Designing a minibinder against a Devosia plasmid stabilization protein

The chemical problem at this site was to cover greasy and charged groups with one small helical protein. The target, a plasmid stabilization protein from an unclassified Devosia, offered strands on which hydrophobic side chains mingled with arginines, and an aromatic stretch near its C-terminus. Burying such a surface pays only if the polar groups being covered find partners. All structures and outcomes here were computed, and none was measured.

Target sequence: MKVILTEPAEADLEDIADFIAQDNAARAESFVAEIIERCLSLGEAPERHVVYARVLHQDIRRCPYGAYLIFYAVEGDNVEITRVIHGARDYARIFFPEED

Starting binder: SKKKKRREAIADFTYLMILQFYEALETEEGMKRAIKFLKNPKTQRILRKIFKEFGLEKEYEEFVKYLKSGASPKEVIETAIELLNELLKKIKQ

The predicted pose of the binder on its target:
């Protein structure tokens, strides 16, 4: 199946790269490439990860990569990557509002 | 435009919140944290403003009453997910 990165997922990857690049620019590039490779691998047997959530009648699946979670949907002949989120950090921001 | 960027930011936040509540349903500890978050007055002030902006103030106030009614944590969180999906639908219209 074709794998498509949505605009929010692309922005997430840019944020990840920027975060890592503060300490290691080469590792930021290599790590984002690793995540993209994992995303592309979801084009084969995309249903191997169970449905995690339903958003606007779309089934969302979750694939881990290190400390990150890749959220995606199977839409027709495509795998859509919807978000790429740090598992611990993003949950904390939702449940404990941003510090001033 | 600044208004369009704000709608997109609220949609992104709403999407993330739905995902977080689905994760909260996986454990008793997660559900307790989600309920504490929903009962927090700061959370309620923020969400009330957002739901009002998108024409869902009545639905949010009904949810707040439901939250205080003693319904099970699972039922409350599932209702919150449904309400957030309605919000997301309004944002994207």
């Amino acid at each position: 199946m074709k794998v498509i990165l949505t605009e929010p997922a692309e922005a997430d990857l840019e944020d990840i790269a920027d975060f890592i690049a503060q300490d290691n620019a080469a590792r930021a590039e290599s790590f984002v490439a690793e995540i993209i490779e994992r995303c592309l691998s979801l084009g084969e047997a995309p249903e191997r990860h169970v449905v995690y959530a339903r958003v606007l009648h779309q089934d969302i699946r979750r694939c881990p990569y290190g400390a990150y979670l890749i959220f995606y949907a199977v839409e027709g002949d495509n795998v859509e990557i919807t978000r790429v989120i740090h598992g611990a950090r993003d949950y904390a921001r939702i449940f404990f509002p941003e510090e001033d | 435009s600044k208004k369009k960027k704000r709608r997109e930011a609220i949609a992104d936040f709403t999407y993330l919140m739905i995902l977080q509540f689905y994760e909260a349903l996986e454990t008793e500890e997660g559900m307790k944290r989600a309920i504490k978050f929903l009962k927090n007055p700061k959370t309620q002030r923020i969400l009330r403003k957002i739901f009002k902006e998108f024409g869902l103030e009545k639905e949010y106030e009904e949810f707040v009453k439901y939250l205080k009614s003693g319904a099970s944590p699972k039922e409350v969180i599932e209702t919150a997910i449904e309400l957030l999906n309605e919000l997301l639908k309004k944002i994207k219209q």

The binder engaged mainly through its first helix, with support from the second and fifth. In each round, the changes were made to the working design, the best so far, and judged against it.

Round 1. D12E + L16Q changed two residues in the first helix. Binder Asp12 had grazed target Pro8 and Arg83, while Leu16 had rested against Arg83 and Ile85. The modelled interaction got weaker. Glu12 gained a backbone hydrogen bond with Arg83, and Gln16 lay against Ile85 and Phe95. A polar amide in those greasy surroundings may have been costly, though neither change was tested alone.

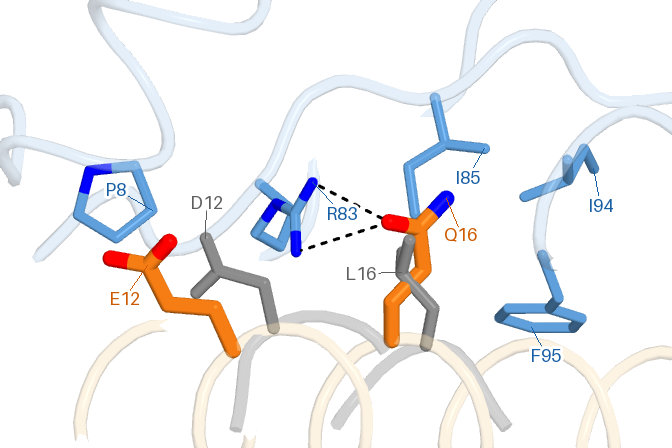
D12E + L16Q near target Pro8, Arg83, Ile85 and Phe95, with old side chains gray, new ones orange and target residues blue. These views use one predicted model apiece and draw its polar contacts as dashes; the discussion ignores those that don't recur across predictions.

Round 2. N85I replaced a fifth-helix asparagine that had hydrogen-bonded to the backbone of target Leu56. The change was expected to hurt. Isoleucine only brushed Arg54 and Leu56, and its side chain cannot hydrogen-bond, which probably explained the loss. Binder Leu19 also gave up its backbone bond with target Tyr52, although binder Glu23 gained contacts.

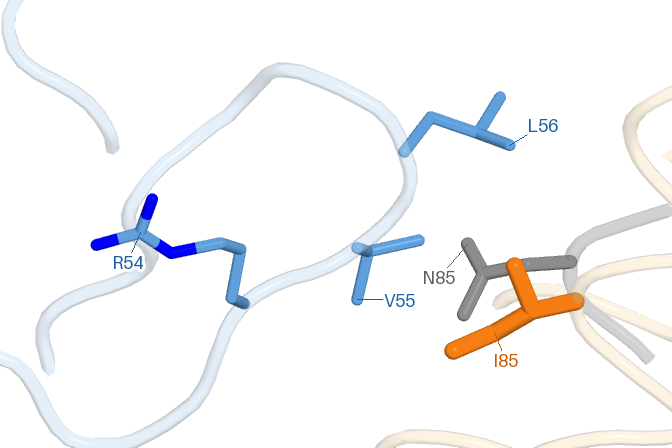
N85I beside target Arg54, Val55 and Leu56.

Round 3. Y15W + A24K altered two first-helix positions. Binder Tyr15 had lain against target Val55, Thr82 and Arg83, hydrogen-bonding to Thr82, while Ala24 had no steady partner. The modelled interaction weakened. Tryptophan additionally reached Ile60 and Phe71 but lost the hydrogen bond, Lys24 found no partner, and binder Glu26 lost its salt bridge to target Arg62. Extra bulk apparently failed to repay the lost polar pairings.

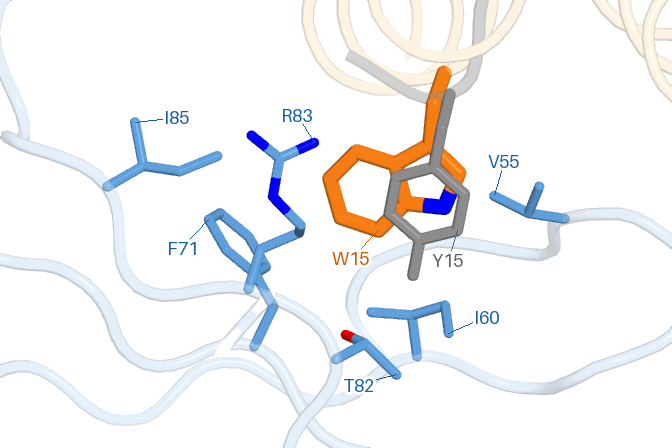
Y15W among target Val55, Ile60, Phe71, Thr82 and Arg83.

Round 4. F13M + E26K exchanged a first-helix ring touching target Ile94 and the glutamate paired with target Arg62. Together they were expected to hurt. Met13 touched Phe95 instead, displacing binder Phe37 from it or at least coinciding with its departure. Lys26 lay against Tyr52, close to Arg62. Charge repulsion was a plausible contributor, even though binder Glu23 took over the salt bridge.

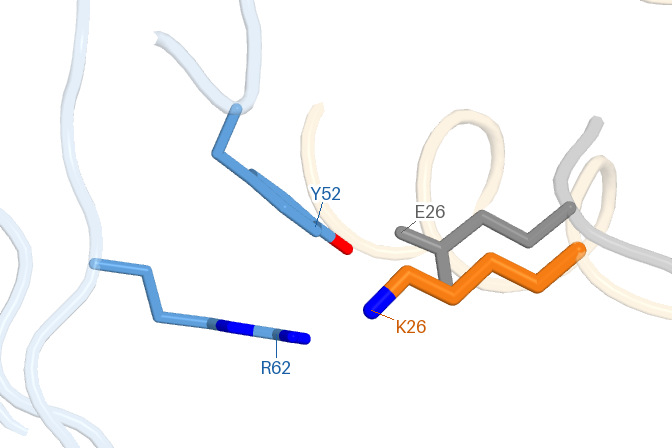
E26K near target Tyr52 and Arg62.

Round 5. K42M replaced a third-helix lysine with no lasting target contact. The modelled interaction stayed about the same, and the change was not kept. Methionine reached target Phe96, but that peripheral contact seemed to add little.

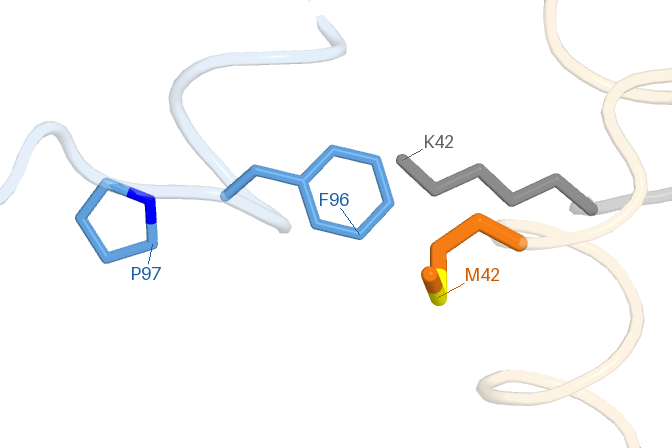
K42M near target Phe96 and Pro97.

Round 6. L19V + L88R changed leucines in the first and fifth helices. Binder Leu19 had nestled against target Tyr52 and Phe71, making a backbone hydrogen bond with Tyr52, while Leu88 had covered Leu56. The modelled interaction got much weaker, and no reliable binding arrangement emerged. Shortening one hydrophobic contact or charging the other could have been responsible.

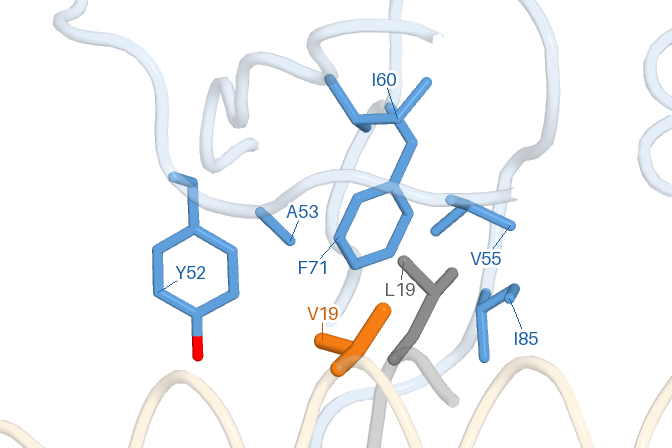
L19V with target Tyr52, Val55, Phe71 and Ile85.

Round 7. Y15L, on its own, replaced the binder tyrosine that met target Val55, Thr82 and Arg83. It was expected to hurt badly, and the binder's placement became uncertain. Leucine remained hydrophobic but lacked the ring and the hydroxyl, suggesting that greasiness alone was insufficient here.

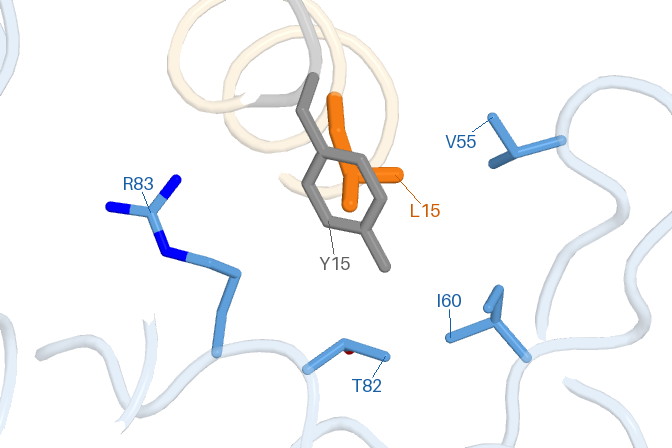
Y15L with target Val55, Ile60, Thr82 and Arg83.

Round 8. Y15A + E23Y changed that tyrosine again, along with binder Glu23, which had touched target Tyr52 and shared a backbone hydrogen bond with it. The modelled interaction weakened sharply, leaving no trustworthy complex to inspect. Removing the Tyr15 ring might have sufficed, so the effect of Tyr23 remained unknown.

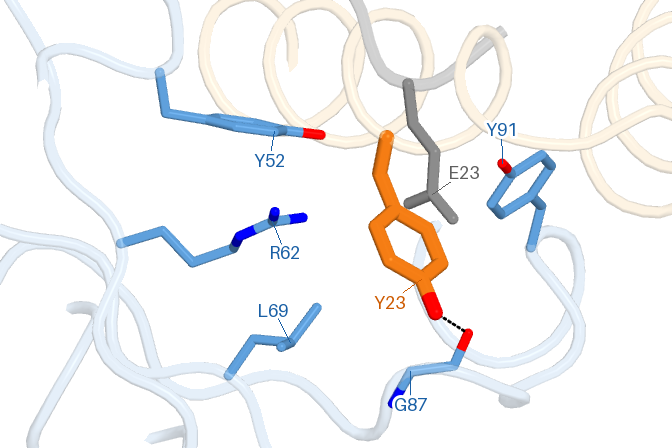
E23Y with target Tyr52, Arg62, Leu69 and Tyr91.

Round 9. Y22T replaced a first-helix tyrosine that had stretched along target Tyr52, Ala53 and Arg54 and hydrogen-bonded to the Arg54 backbone. The modelled interaction got weaker. Threonine still touched Tyr52 and Ala53 but was evidently too short to reach Arg54.

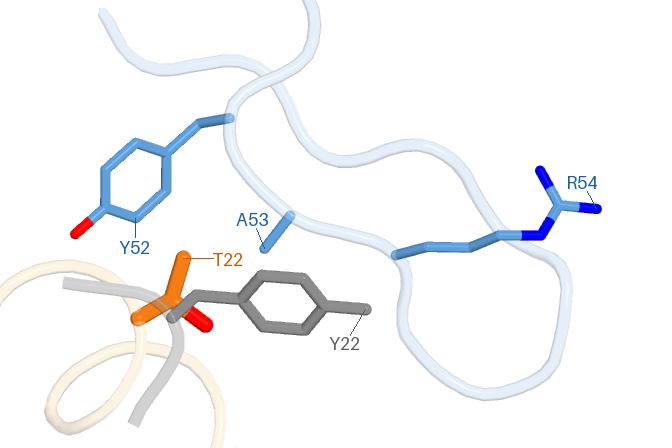
Y22T beside target Tyr52, Ala53 and Arg54.

Round 10. F37W enlarged a second-helix ring that had leaned on target Phe95. It was expected neither to help nor to hurt, and was set aside. Tryptophan touched both Phe95 and Phe96, so there seemed to be room for it but little reward.

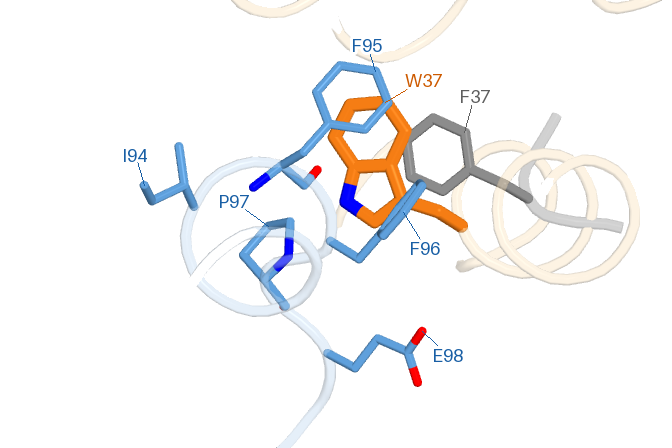
F37W near target Ile94, Phe95 and Phe96.

Round 11. Y22Q put a flexible amide in place of the binder ring lying along target Tyr52, Ala53 and Arg54. The modelled interaction became far weaker, with no dependable placement. Glutamine can hydrogen-bond, but presumably could not reproduce the rigid reach and flat face of tyrosine.

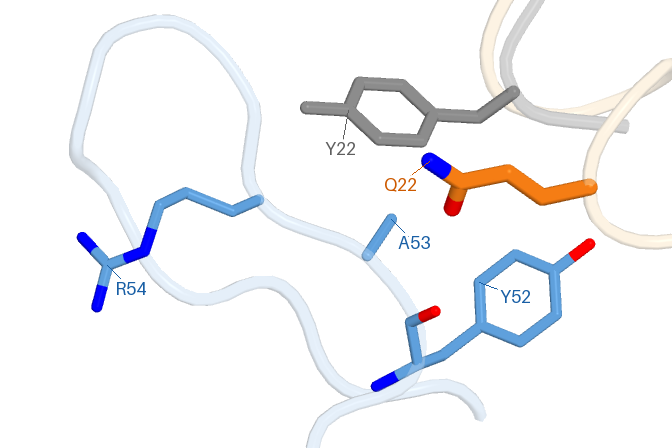
Y22Q with target Tyr52, Ala53 and Arg54.

Round 12. Q20F changed a first-helix glutamine that had sat among target Tyr91, Ile94 and Phe95. The modelled interaction got stronger, and this became the working design. Phenylalanine kept Tyr91 and Phe95 and traded Ile94 for Phe96. A nonpolar ring probably suited this aromatic cluster better than an amide, which must shed water to be buried.

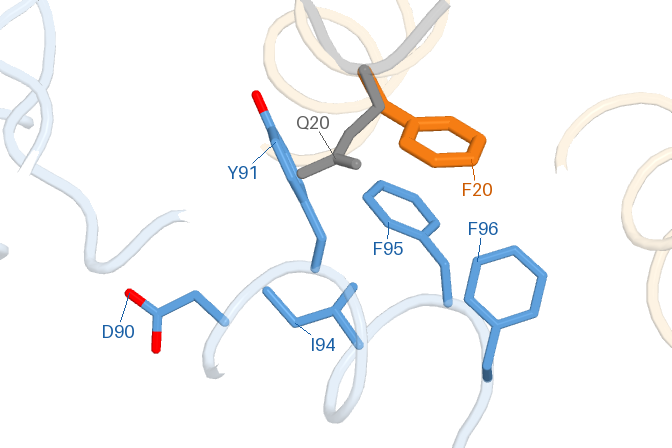
Q20F among target Tyr91, Ile94, Phe95 and Phe96.

Round 13. R33A, made with Phe20 in place, trimmed a second-helix arginine that had lain against target Phe96. It was expected to hurt. Alanine made no lasting contact, and binder Glu23 lost touch with target Tyr91. The long arginine side chain had likely provided useful cover for the Phe96 ring.

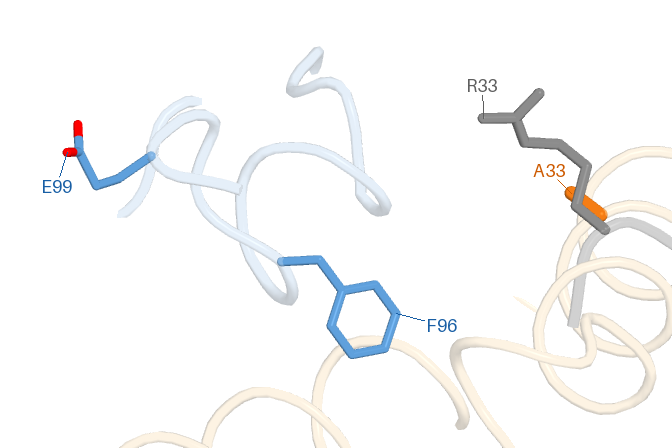
R33A near target Phe96 and Glu99.

Round 14. Y15L + M17I replaced the binder tyrosine at target Val55, Thr82 and Arg83, and a first-helix methionine touching target Phe95. The modelled interaction got much weaker. Leu15 retained only Val55, while Ile17 still met Phe95. Binder Phe13 lost target Ile94, and binder Ile46 gained Phe96. Given round 7, losing the tyrosine was the likelier cause.

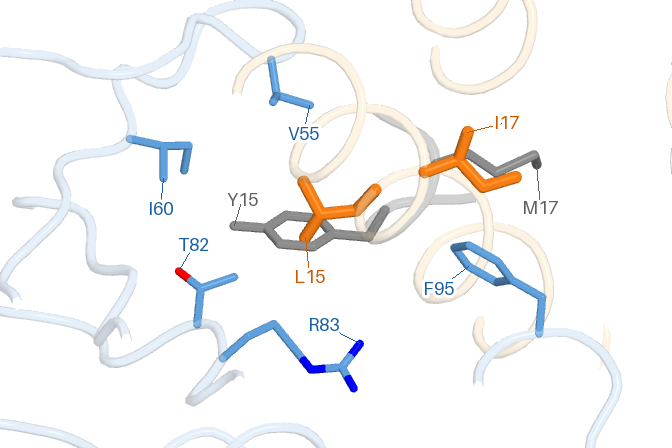
Y15L + M17I with target Val55, Thr82, Arg83 and Phe95.

Round 15. Y22A reduced to a methyl group the binder side chain that had spanned target Tyr52 to Arg54. This was expected to hurt. Alanine touched only Tyr52, again suggesting that the ring and its hydrogen bond mattered. The contacts did not explain why alanine and threonine cost less than glutamine.

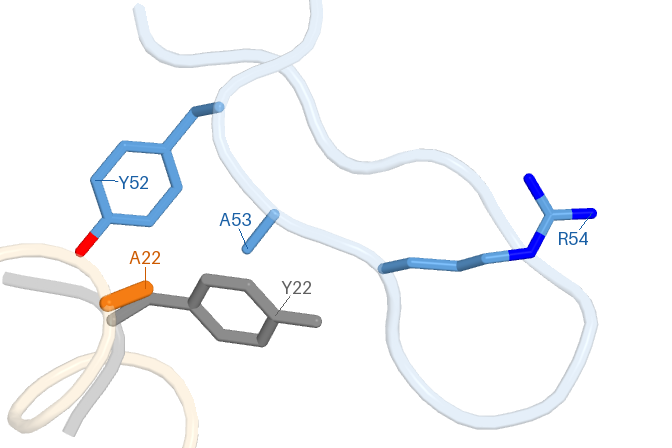
Y22A beside target Tyr52, Ala53 and Arg54.

Round 16. F21L + L84A shrank residues in the first and fifth helices, neither of which had steadily touched the target. The modelled interaction got much stronger, and both were kept. Neither new residue made steady contact either, so direct contacts did not explain the gain. The binder's helices may have settled together differently, but that was conjecture, and neither change was isolated.

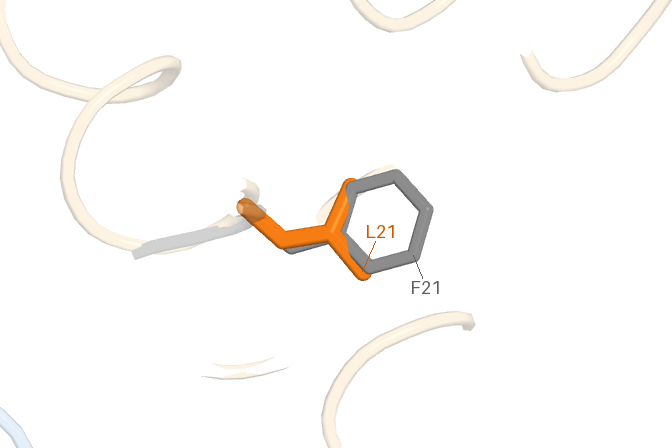
F21L, with no target residue close enough to be drawn.

The best design overall carried Q20F + F21L + L84A. It had a confidently modelled interface and was predicted to bind much more strongly than the starting design.

Final binder: SKKKKRREAIADFTYLMILFLYEALETEEGMKRAIKFLKNPKTQRILRKIFKEFGLEKEYEEFVKYLKSGASPKEVIETAIELANELLKKIKQ

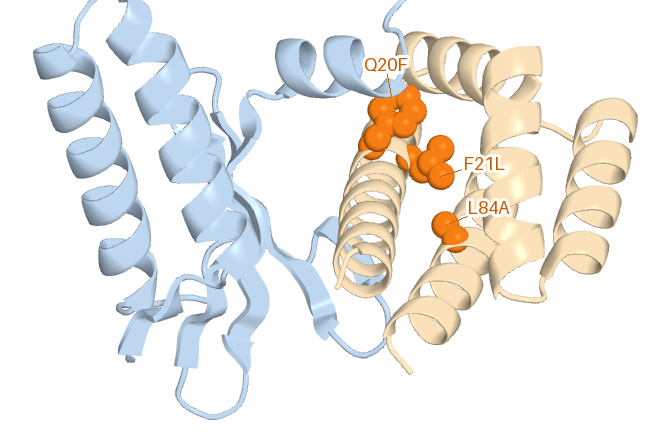
The whole final complex, with the target pale blue, the binder pale orange and side chains that differ from the start as orange spheres.

The predictions favored a first helix with tyrosines at binder positions 15 and 22, each combining ring contact with a hydrogen bond, to target Thr82 and the Arg54 backbone respectively. They favored phenylalanine at 20 against the target's Tyr91, Phe95 and Phe96, arginine at 33 over Phe96, and asparagine at 85 to bond with the backbone at Leu56. Paired changes suggested, less firmly, keeping leucines at 16, 19 and 88, glutamate at 26 opposite target Arg62, and smaller residues at 21 and 84. They argued against replacing either tyrosine, trading hydrogen bonds for hydrophobic bulk and, tentatively, placing positive charge beside Arg62. Merely reaching Phe96 from position 37 or 42 brought no predicted gain.